The target is a methyltransferase FkbM domain-containing protein from Helicobacter: MKIDTDGFDFKVLRSARETLEMHKPCIYFEWDKFHLEAQNENVLSIFSFLGELGYEWAIIYDNFGNLLCTISTSDTQNLALLMKYTKISNCNIFYYDVLLFHSISDCEEYLRYKGV

The starting antibody Fv, numbered sequentially along each chain, is: VH: QVQLTESGPGLVAPSQSLSITCTVSGFSLTGYSVHWVRQPPGKGLEWLVVIRSSGTTFYNSALKSRLSISKDNSKSQVFLKMNSLQTDDTAMYYCARGEAMDYWGQGTTLTVSS VL: DIELTQSPATLSVTPGDSVSLSCRASQSVEEVLHWYQQKSHESPRLLIKYASELESGIPSRFSGSGSGTDFTLSINSVETEDFGMYFCQQDFTPPFTFGGGTKLEIK

Predicted complex (target, then binder):
């Protein structure tokens, strides 16, 4: 499931809870503070929601397509620091691409496939 | 119909250990989190622990050393264990379905007394 | 841990009055704040989720507002069935703490 933050509505995503719960899709979205703020959307709440649905781990890519890190969806302090980093004037990272699996075992299998 | 039912021993002596069971129906433990919340007599609600559909757990910081949670998805049961019971652990114990605890059990009373 | 401070502790009103209950978080929880009602000898009942979303089956006289650290539950024209305890709870970051509660009682 791909979520584009340039048309993102978090309330619409929450209304799809039964679909997400039933199918448990892999989720991919562009995490872009500029686009989220332009739509009056909060920047961290998506991770709280997805964590409640069982998406415990996020795989973070930088905007150059490099695997940057994995992070718990409940690690709100470090997620906030990642977003703050895009505001640094000398930073060439302006947004992240985020990949989530419903279970840690699926996340671990993906990382093994990618050679991590 | 979504339903949660708590069961426990009712009365326990101090320093003993306790297990309380939440039996659920009308939903799968593989799709929903389950929380435990307690309420001492005449007091507010105290969040204790959650087990998520994935099996991931988070605990109340002050009680973490004494609490554990587990579940059996095939039996539709969630288990709360609490060690080193004291009289101030006397409370109503609820289980509730997450997200935003939309369904609650009726609760089970635990009294810790000599 | 995120502390939720509810005020007032007790609110005495006459049926028909409109009231507002406050919940203040020690740090931002964005909009991931839920409100519960608990009547005497009953389990809590979810009223409002995500600060402002009315739960199915809850009367429209209930509404919620706020984001970040300051949240309000409003009851427009209180009815006799509304008396009881009201709790806020944050679901933003573990541990998922409750506020201390506000008692709504008949004047």
């Amino acid at each position: 499931m791909k979520i584009d933050t340039d048309g993102f509505d978090f309330k619409v995503l929450r209304s799809a809870r039964e679909t997400l719960e039933m199918h448990k899709p892999c989720i991919y979205f562009e995490w872009d503070k500029f686009h989220l703020e332009a739509q009056n959307e909060n920047v961290l709440s998506i991770f709280s929601f997805l964590g409640e649905l069982g998406y415990e781990w996020a795989i973070i890519y930088d905007n150059f397509g490099n695997l940057l890190c994995t992070i718990s969806t409940s690690d709100t302090q470090n997620l906030a620091l990642l977003m703050k980093y895009t505001k640094i004037s000398n930073c060439n990272i302006f947004y992240y691409d985020v990949l989530l699996f419903h279970s840690i075992s699926d996340c671990e299998e993906y990382l093994r496939y990618k050679g991590v | 119909q979504v339903q949660l039912t708590e069961s426990g021993p009712g009365l326990v002596a101090p320093s003993q250990s306790l297990s309380i069971t939440c039996t659920v129906s009308g939903f799968s433990l593989t799709g929903y989190s389950v929380h435990w919340v307690r309420q001492p007599p005449g007091k507010g609600l105290e969040w204790l622990v959650v087990i998520r559909s994935s099996g991931t757990t988070f605990y109340n910081s002050a009680l973490k050393s004494r609490l554990s949670i587990s579940k059996d998805n095939s039996k539709s049961q969630v288990f709360l264990k609490m060690n080193s019971l004291q009289t101030d652990d006397t409370a109503m114990y609820y289980c509730a379905r997450g997200e935003a605890m939309d369904y609650w059990g009726q609760g089970t009373t635990l009294t810790v007394s000599s | 841990d995120i502390e939720l401070t509810q005020s007032p502790a007790t609110l005495s009103v006459t049926p028909g009055d409109s009231v507002s209950l406050s919940c203040r978080a020690s740090q931002s929880v964005e909009e991931v704040l839920h409100w519960y009602q608990q009547k005497s000898h009953e389990s809590p009942r979810l009223l409002i989720k995500y600060a402002s979303e009315l739960e199915s089956g809850i009367p429209s006289r209930f509404s919620g507002s706020g984001s970040g650290t300051d949240f309000t539950l409003s009851i427009n024209s209180v009815e006799t069935e509304d008396f009881g305890m009201y709790f806020c709870q944050q679901d933003f970051t573990p541990p998922f703490t409750f506020g201390g509660g506000t008692k709504l009682e008949i004047k």

Every structure and binding outcome here comes from prediction, not measurement.

## Round 1: light D91G

Light Asp91, in CDR-L3, sits near the target's similarly charged Glu52. Does D91G enhance predicted binding?

Yes, and it becomes the baseline. Glycine makes no lasting contact, but the pose shifts: heavy Tyr32, Ser33 and Ser53 gain hydrogen bonds, while some packing and a salt bridge go. Relief of charge repulsion probably helps.

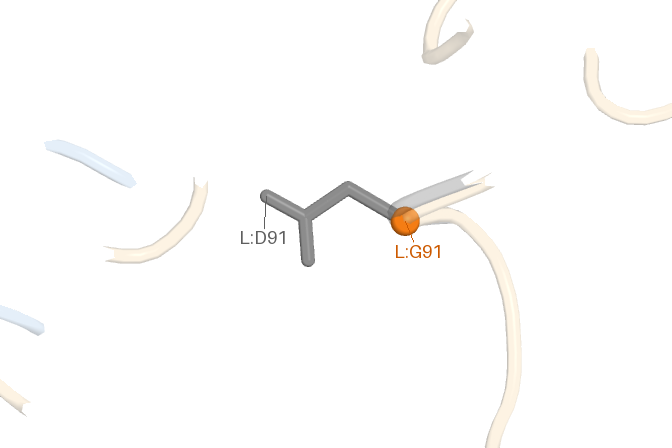
Light D91G, with the old binder overlaid on the new pose: old side chain gray, new orange, and target residues, elsewhere blue, too distant to draw. Throughout, dashed lines are the polar contacts of just the one model drawn; the discussion ignores those that don't recur across predictions.

## Round 2: heavy S53G

Heavy Ser53, in CDR-H2, hydrogen-bonds to the target backbone at Glu52 and Gly54. Would you expect S53G to bind more strongly or more weakly?

More weakly, by prediction, so serine stays. Glycine only grazes target Glu52, and heavy Ser33 loses a bond to that residue. The missing hydroxyl likely supports a small network.

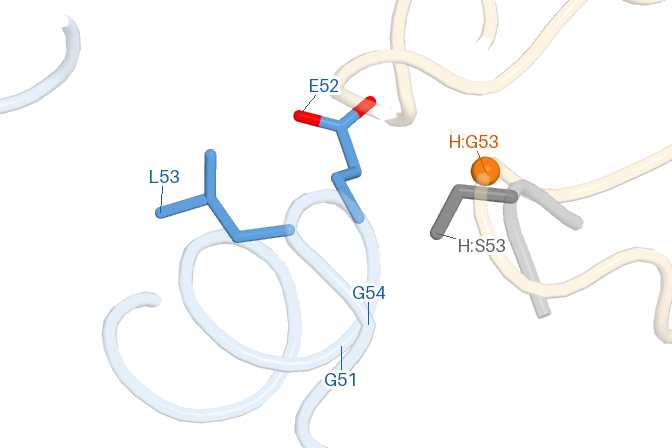
Heavy S53G beside target Gly51, Glu52, Leu53 and Gly54.

## Round 3: heavy S33Y

Heavy Ser33, in CDR-H1, hydrogen-bonds to target Glu52 through both backbone and side chain. What is the predicted outcome of S33Y?

A reduction in binding. Tyrosine rests against target Gly51 and Glu52 without those bonds, and neighboring CDR-H2 contacts disappear. The ring seems too bulky here.

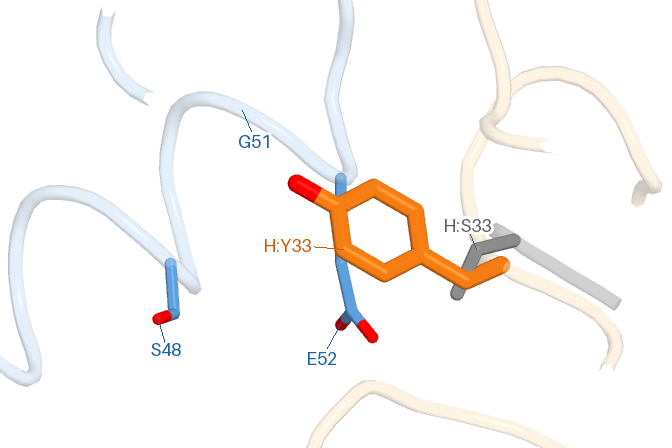
Heavy S33Y with target Ser48, Gly51 and Glu52.

## Round 4: light Y50D

Light Tyr50, in CDR-L2, lies against target Asn42 and Ser45. Does Y50D improve modelled binding?

No, it greatly reduces it. The binder takes a different pose, with aspartate hydrogen-bonding to target Tyr113 and forming a salt bridge with target Lys114. The ring's packing may help hold the baseline orientation.

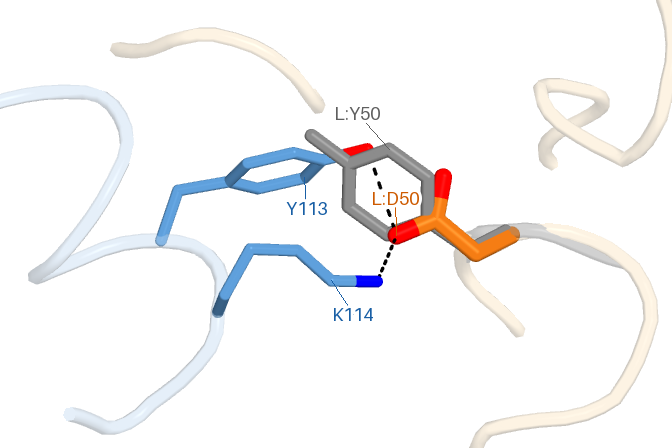
Light Y50D near target Tyr113 and Lys114, with the old binder overlaid on the new pose.

## Round 5: heavy G31R and G98A

Heavy Gly31, in CDR-H1, hydrogen-bonds through its backbone to target Arg17, while heavy Gly98, in CDR-H3, brushes target Glu52. Do G31R and G98A together make a stronger or weaker binder?

Far weaker, in the prediction. The antibody cannot be placed reliably, so contacts offer no explanation, and neither swap can be blamed alone.

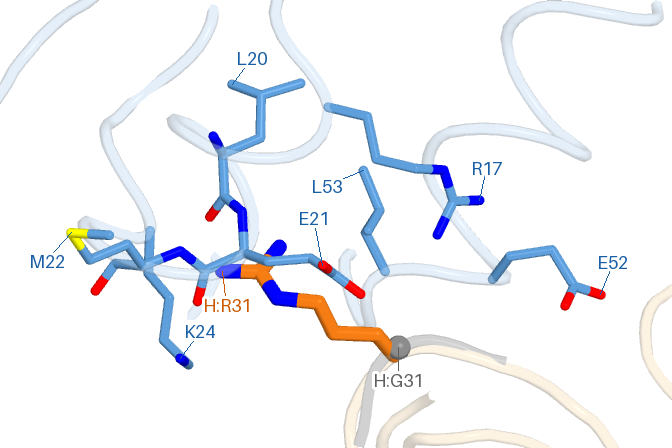
Heavy G31R overlaid on the earlier pose, near target Arg17, Glu21 and Glu52.

## Round 6: heavy R52K

Heavy Arg52, in CDR-H2, touches the target's Gly51 and Ser74 and forms a salt bridge with its Glu56. What does R52K do to binding?

It causes a large predicted reduction, leaving no dependable pose. Lysine keeps the charge, so arginine's reach and flat, hydrogen-bonding tip probably matter.

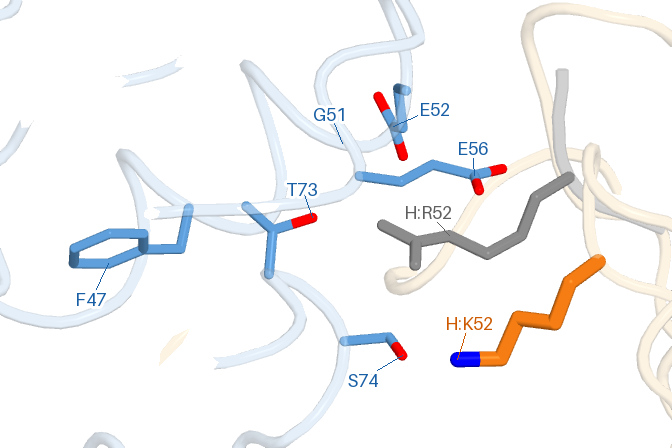
Heavy R52K with target Gly51, Glu52, Glu56 and Ser74.

## Round 7: heavy E99T and light V32L

Heavy Glu99, in CDR-H3, touches target Ser48 and Glu52, bonding to the latter through its backbone despite their like charges. Light Val32, in CDR-L1, grazes target Leu44. Do E99T and V32L enhance computed binding?

Yes, and both enter the baseline. Threonine lies against target Glu52, and leucine against target Leu44 and Thr76, though a few contacts elsewhere vanish. Less repulsion, fuller packing or both could be responsible.

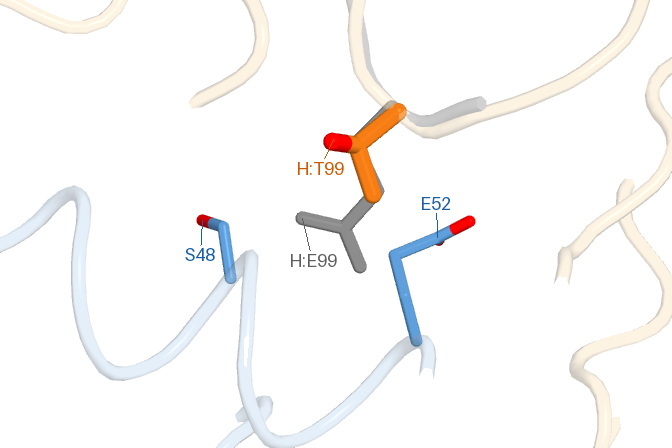
Heavy E99T beside target Ser48 and Glu52.

## Round 8: light E53Q

Light Glu53, in CDR-L2, has no consistent target partner. Would you call E53Q stronger or weaker?

Neither: predicted binding is comparable, and the baseline stands. Glutamine just brushes target Asn42, so this charge is probably too peripheral to matter.

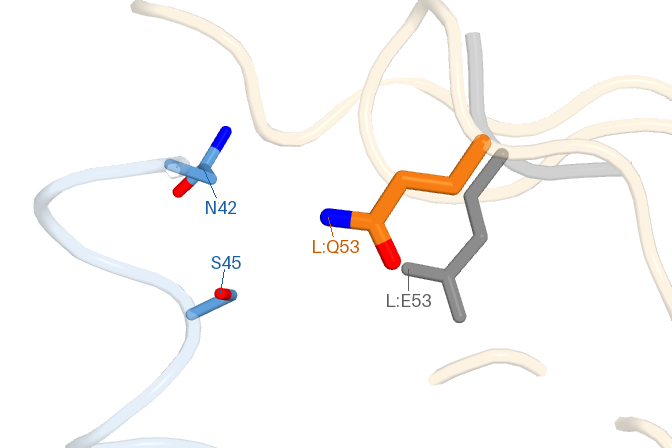
Light E53Q near target Asn42 and Ser45.

## Round 9: heavy G31H

Heavy Gly31 still offers its backbone to target Arg17. What is the modelled outcome of G31H?

Reduced binding. Histidine leans on target Glu21, but the backbone bond is gone. A large side chain may disturb the loop geometry that glycine allows.

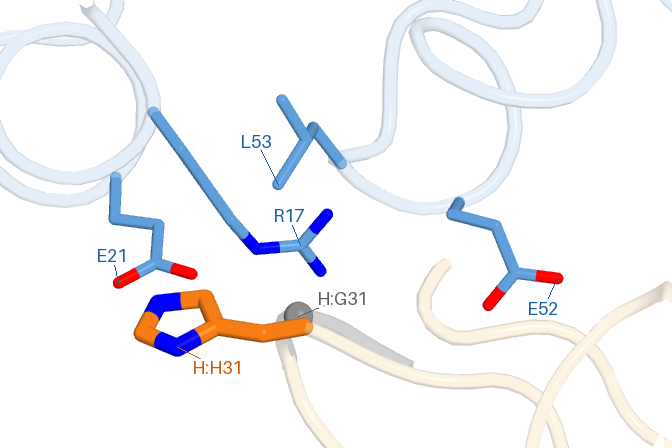
Heavy G31H with target Arg17, Glu21, Glu52 and Leu53.

## Round 10: heavy F58Y

Heavy Phe58, in CDR-H2, rests on target Ser74. Does F58Y enhance binding?

No, predicted binding is essentially unaltered. Tyrosine keeps the packing and adds a hydrogen bond to that serine, which perhaps merely replaces one to water.

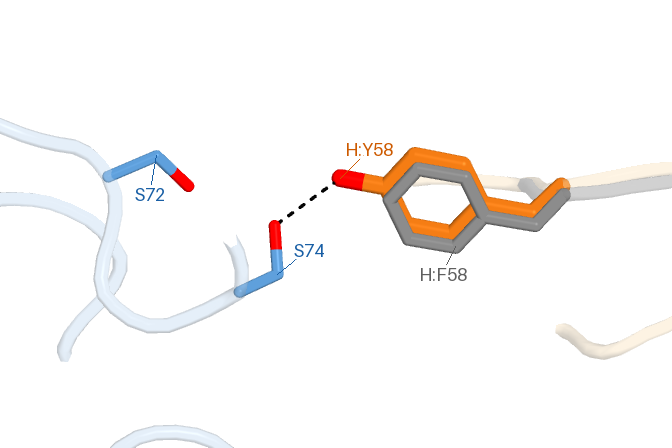
Heavy F58Y beside target Ser72 and Ser74.

## Round 11: heavy Y32W

Heavy Tyr32, in CDR-H1, lies against target Arg17 and hydrogen-bonds to it. Would Y32W give a stronger or weaker binder?

Neither, by prediction. Tryptophan keeps the packing without the hydrogen bond, suggesting that bond contributes little.

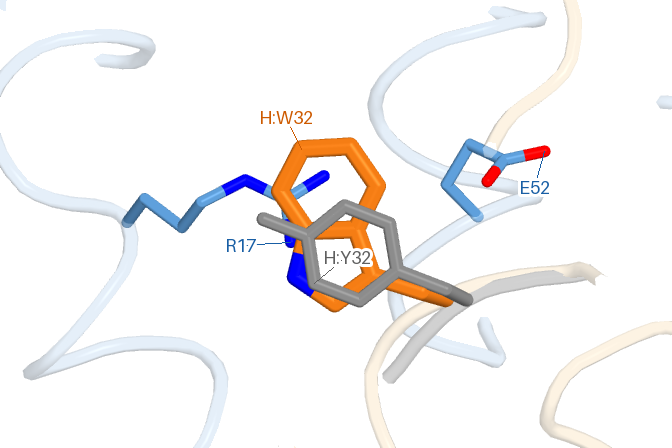
Heavy Y32W with target Arg17 and Glu52.

## Round 12: heavy Y32A

The baseline keeps heavy Tyr32 against target Arg17. What happens when Y32A removes the ring altogether?

Computed binding shows no meaningful shift. Alanine makes a backbone-to-backbone bond with target Glu52, and CDR-H2 contacts rearrange, possibly compensating for the ring.

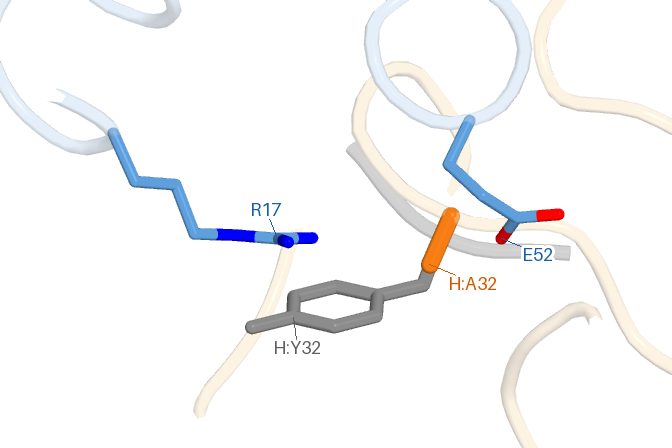
Heavy Y32A with target Arg17 and Glu52.

## Round 13: heavy F58D

Heavy Phe58 still touches target Ser74. Does F58D strengthen predicted binding?

No, it stays about level. Aspartate finds no stable partner, and heavy Arg52 loses its packing on target Gly51 and its salt bridge to target Glu56. The contacts do not explain why this costs so little.

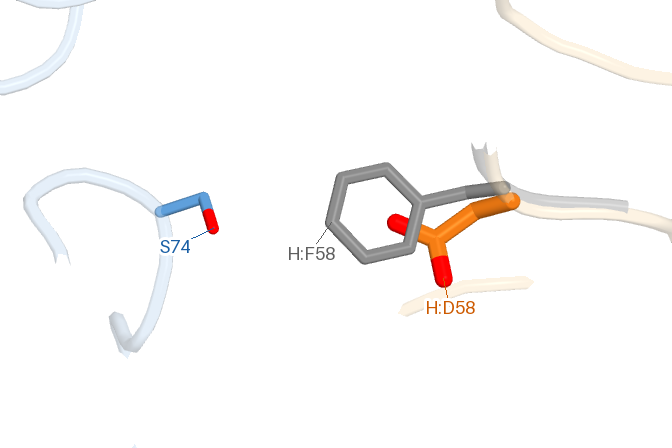
Heavy F58D near target Ser74.

## Round 14: light E31G

Light Glu31, in CDR-L1, presses against target Asn42. Would you expect E31G to be stronger or weaker?

Stronger, as modelled, and it joins the baseline. Glycine hardly reaches target Asn42, but light Glu30 gains a backbone hydrogen bond to it. Extra flexibility may let the loop settle.

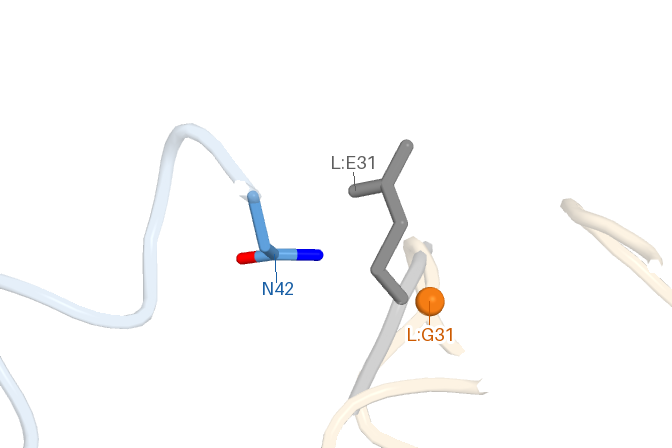
Light E31G beside target Asn42.

## Round 15: heavy S28T and light L32I

Heavy Ser28, in CDR-H1, grazes target Glu21, while light Leu32 contacts target Leu44 and Thr76. What is the outcome of S28T with L32I?

There is no meaningful predicted change. Threonine hydrogen-bonds to target Glu21, while isoleucine keeps only target Leu44. Elsewhere, light Tyr50 gains packing and heavy Thr99 loses a hydrogen bond. Gains and losses may cancel.

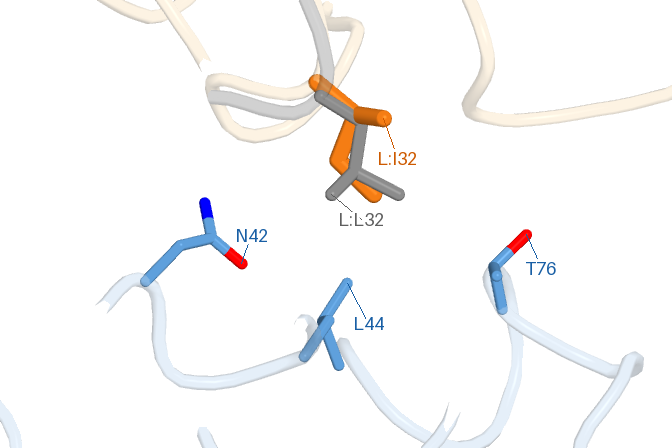
Light L32I with target Asn42, Leu44 and Thr76.

## Round 16: light F96Y

Light Phe96, in CDR-L3, makes no sustained target contact. Does F96Y enhance binding?

No, modelled binding is much the same. Tyrosine also finds no partner, presumably lying too far from the target.

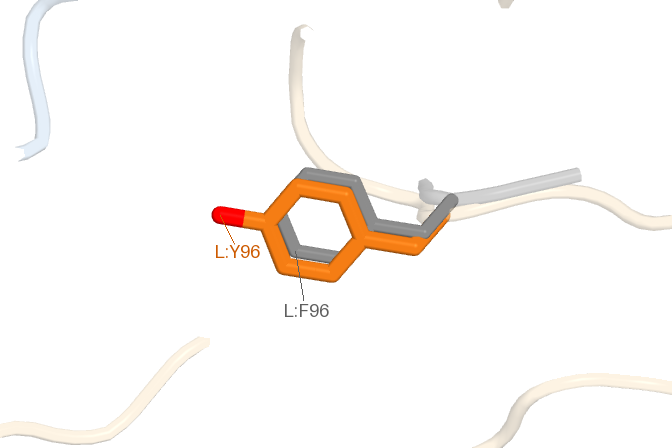
Light F96Y, with no target residue near enough to draw.

## Round 17: heavy S53G

In the current baseline, heavy Ser53 still bonds to the target backbone at Glu52 and Gly54. Is S53G stronger or weaker in this setting?

Weaker, by prediction. Glycine makes a backbone bond to target Glu52 and CDR-H1 gains bonds to target Glu21, but the light chain loses some packing. The serine hydroxyl again appears to help seat the antibody.

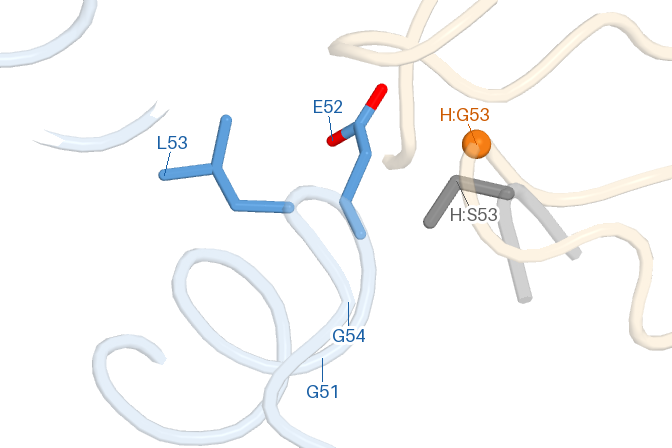
Heavy S53G near target Gly51, Glu52, Leu53 and Gly54.

## What does this target want?

The best design carries heavy E99T with light E31G, V32L and D91G. It is predicted to bind far better than the start, with moderate confidence in its interface: VH: QVQLTESGPGLVAPSQSLSITCTVSGFSLTGYSVHWVRQPPGKGLEWLVVIRSSGTTFYNSALKSRLSISKDNSKSQVFLKMNSLQTDDTAMYYCARGTAMDYWGQGTTLTVSS VL: DIELTQSPATLSVTPGDSVSLSCRASQSVEGLLHWYQQKSHESPRLLIKYASELESGIPSRFSGSGSGTDFTLSINSVETEDFGMYFCQQGFTPPFTFGGGTKLEIK

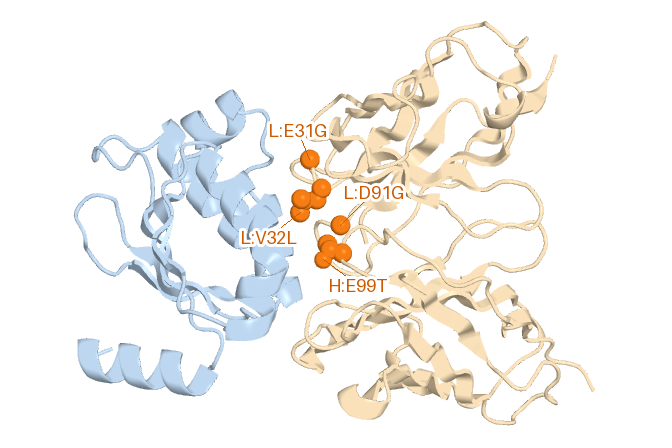
The final complex, with the target pale blue, the binder pale orange and changed side chains as orange spheres.

On the heavy chain, the predictions favor small, uncharged hydrogen-bonding residues around target Glu52: Ser33, Ser53 and Thr99. They also favor heavy Gly31 facing target Arg17, and arginine over lysine at heavy 52. Heavy 32 and 58 touch the target but tolerate quite different side chains.

On the light chain, they favor glycine at 31 and 91 and tyrosine at 50. Light Leu32 and Phe92 provide hydrophobic packing against target Leu44 and Thr76, although the leucine's benefit is never separated from that of heavy Thr99, and the phenylalanine is never varied.

The predictions argue against acidic side chains near target Glu52, bulk at heavy 31 or 33, glycine at heavy 53 and aspartate at light 50.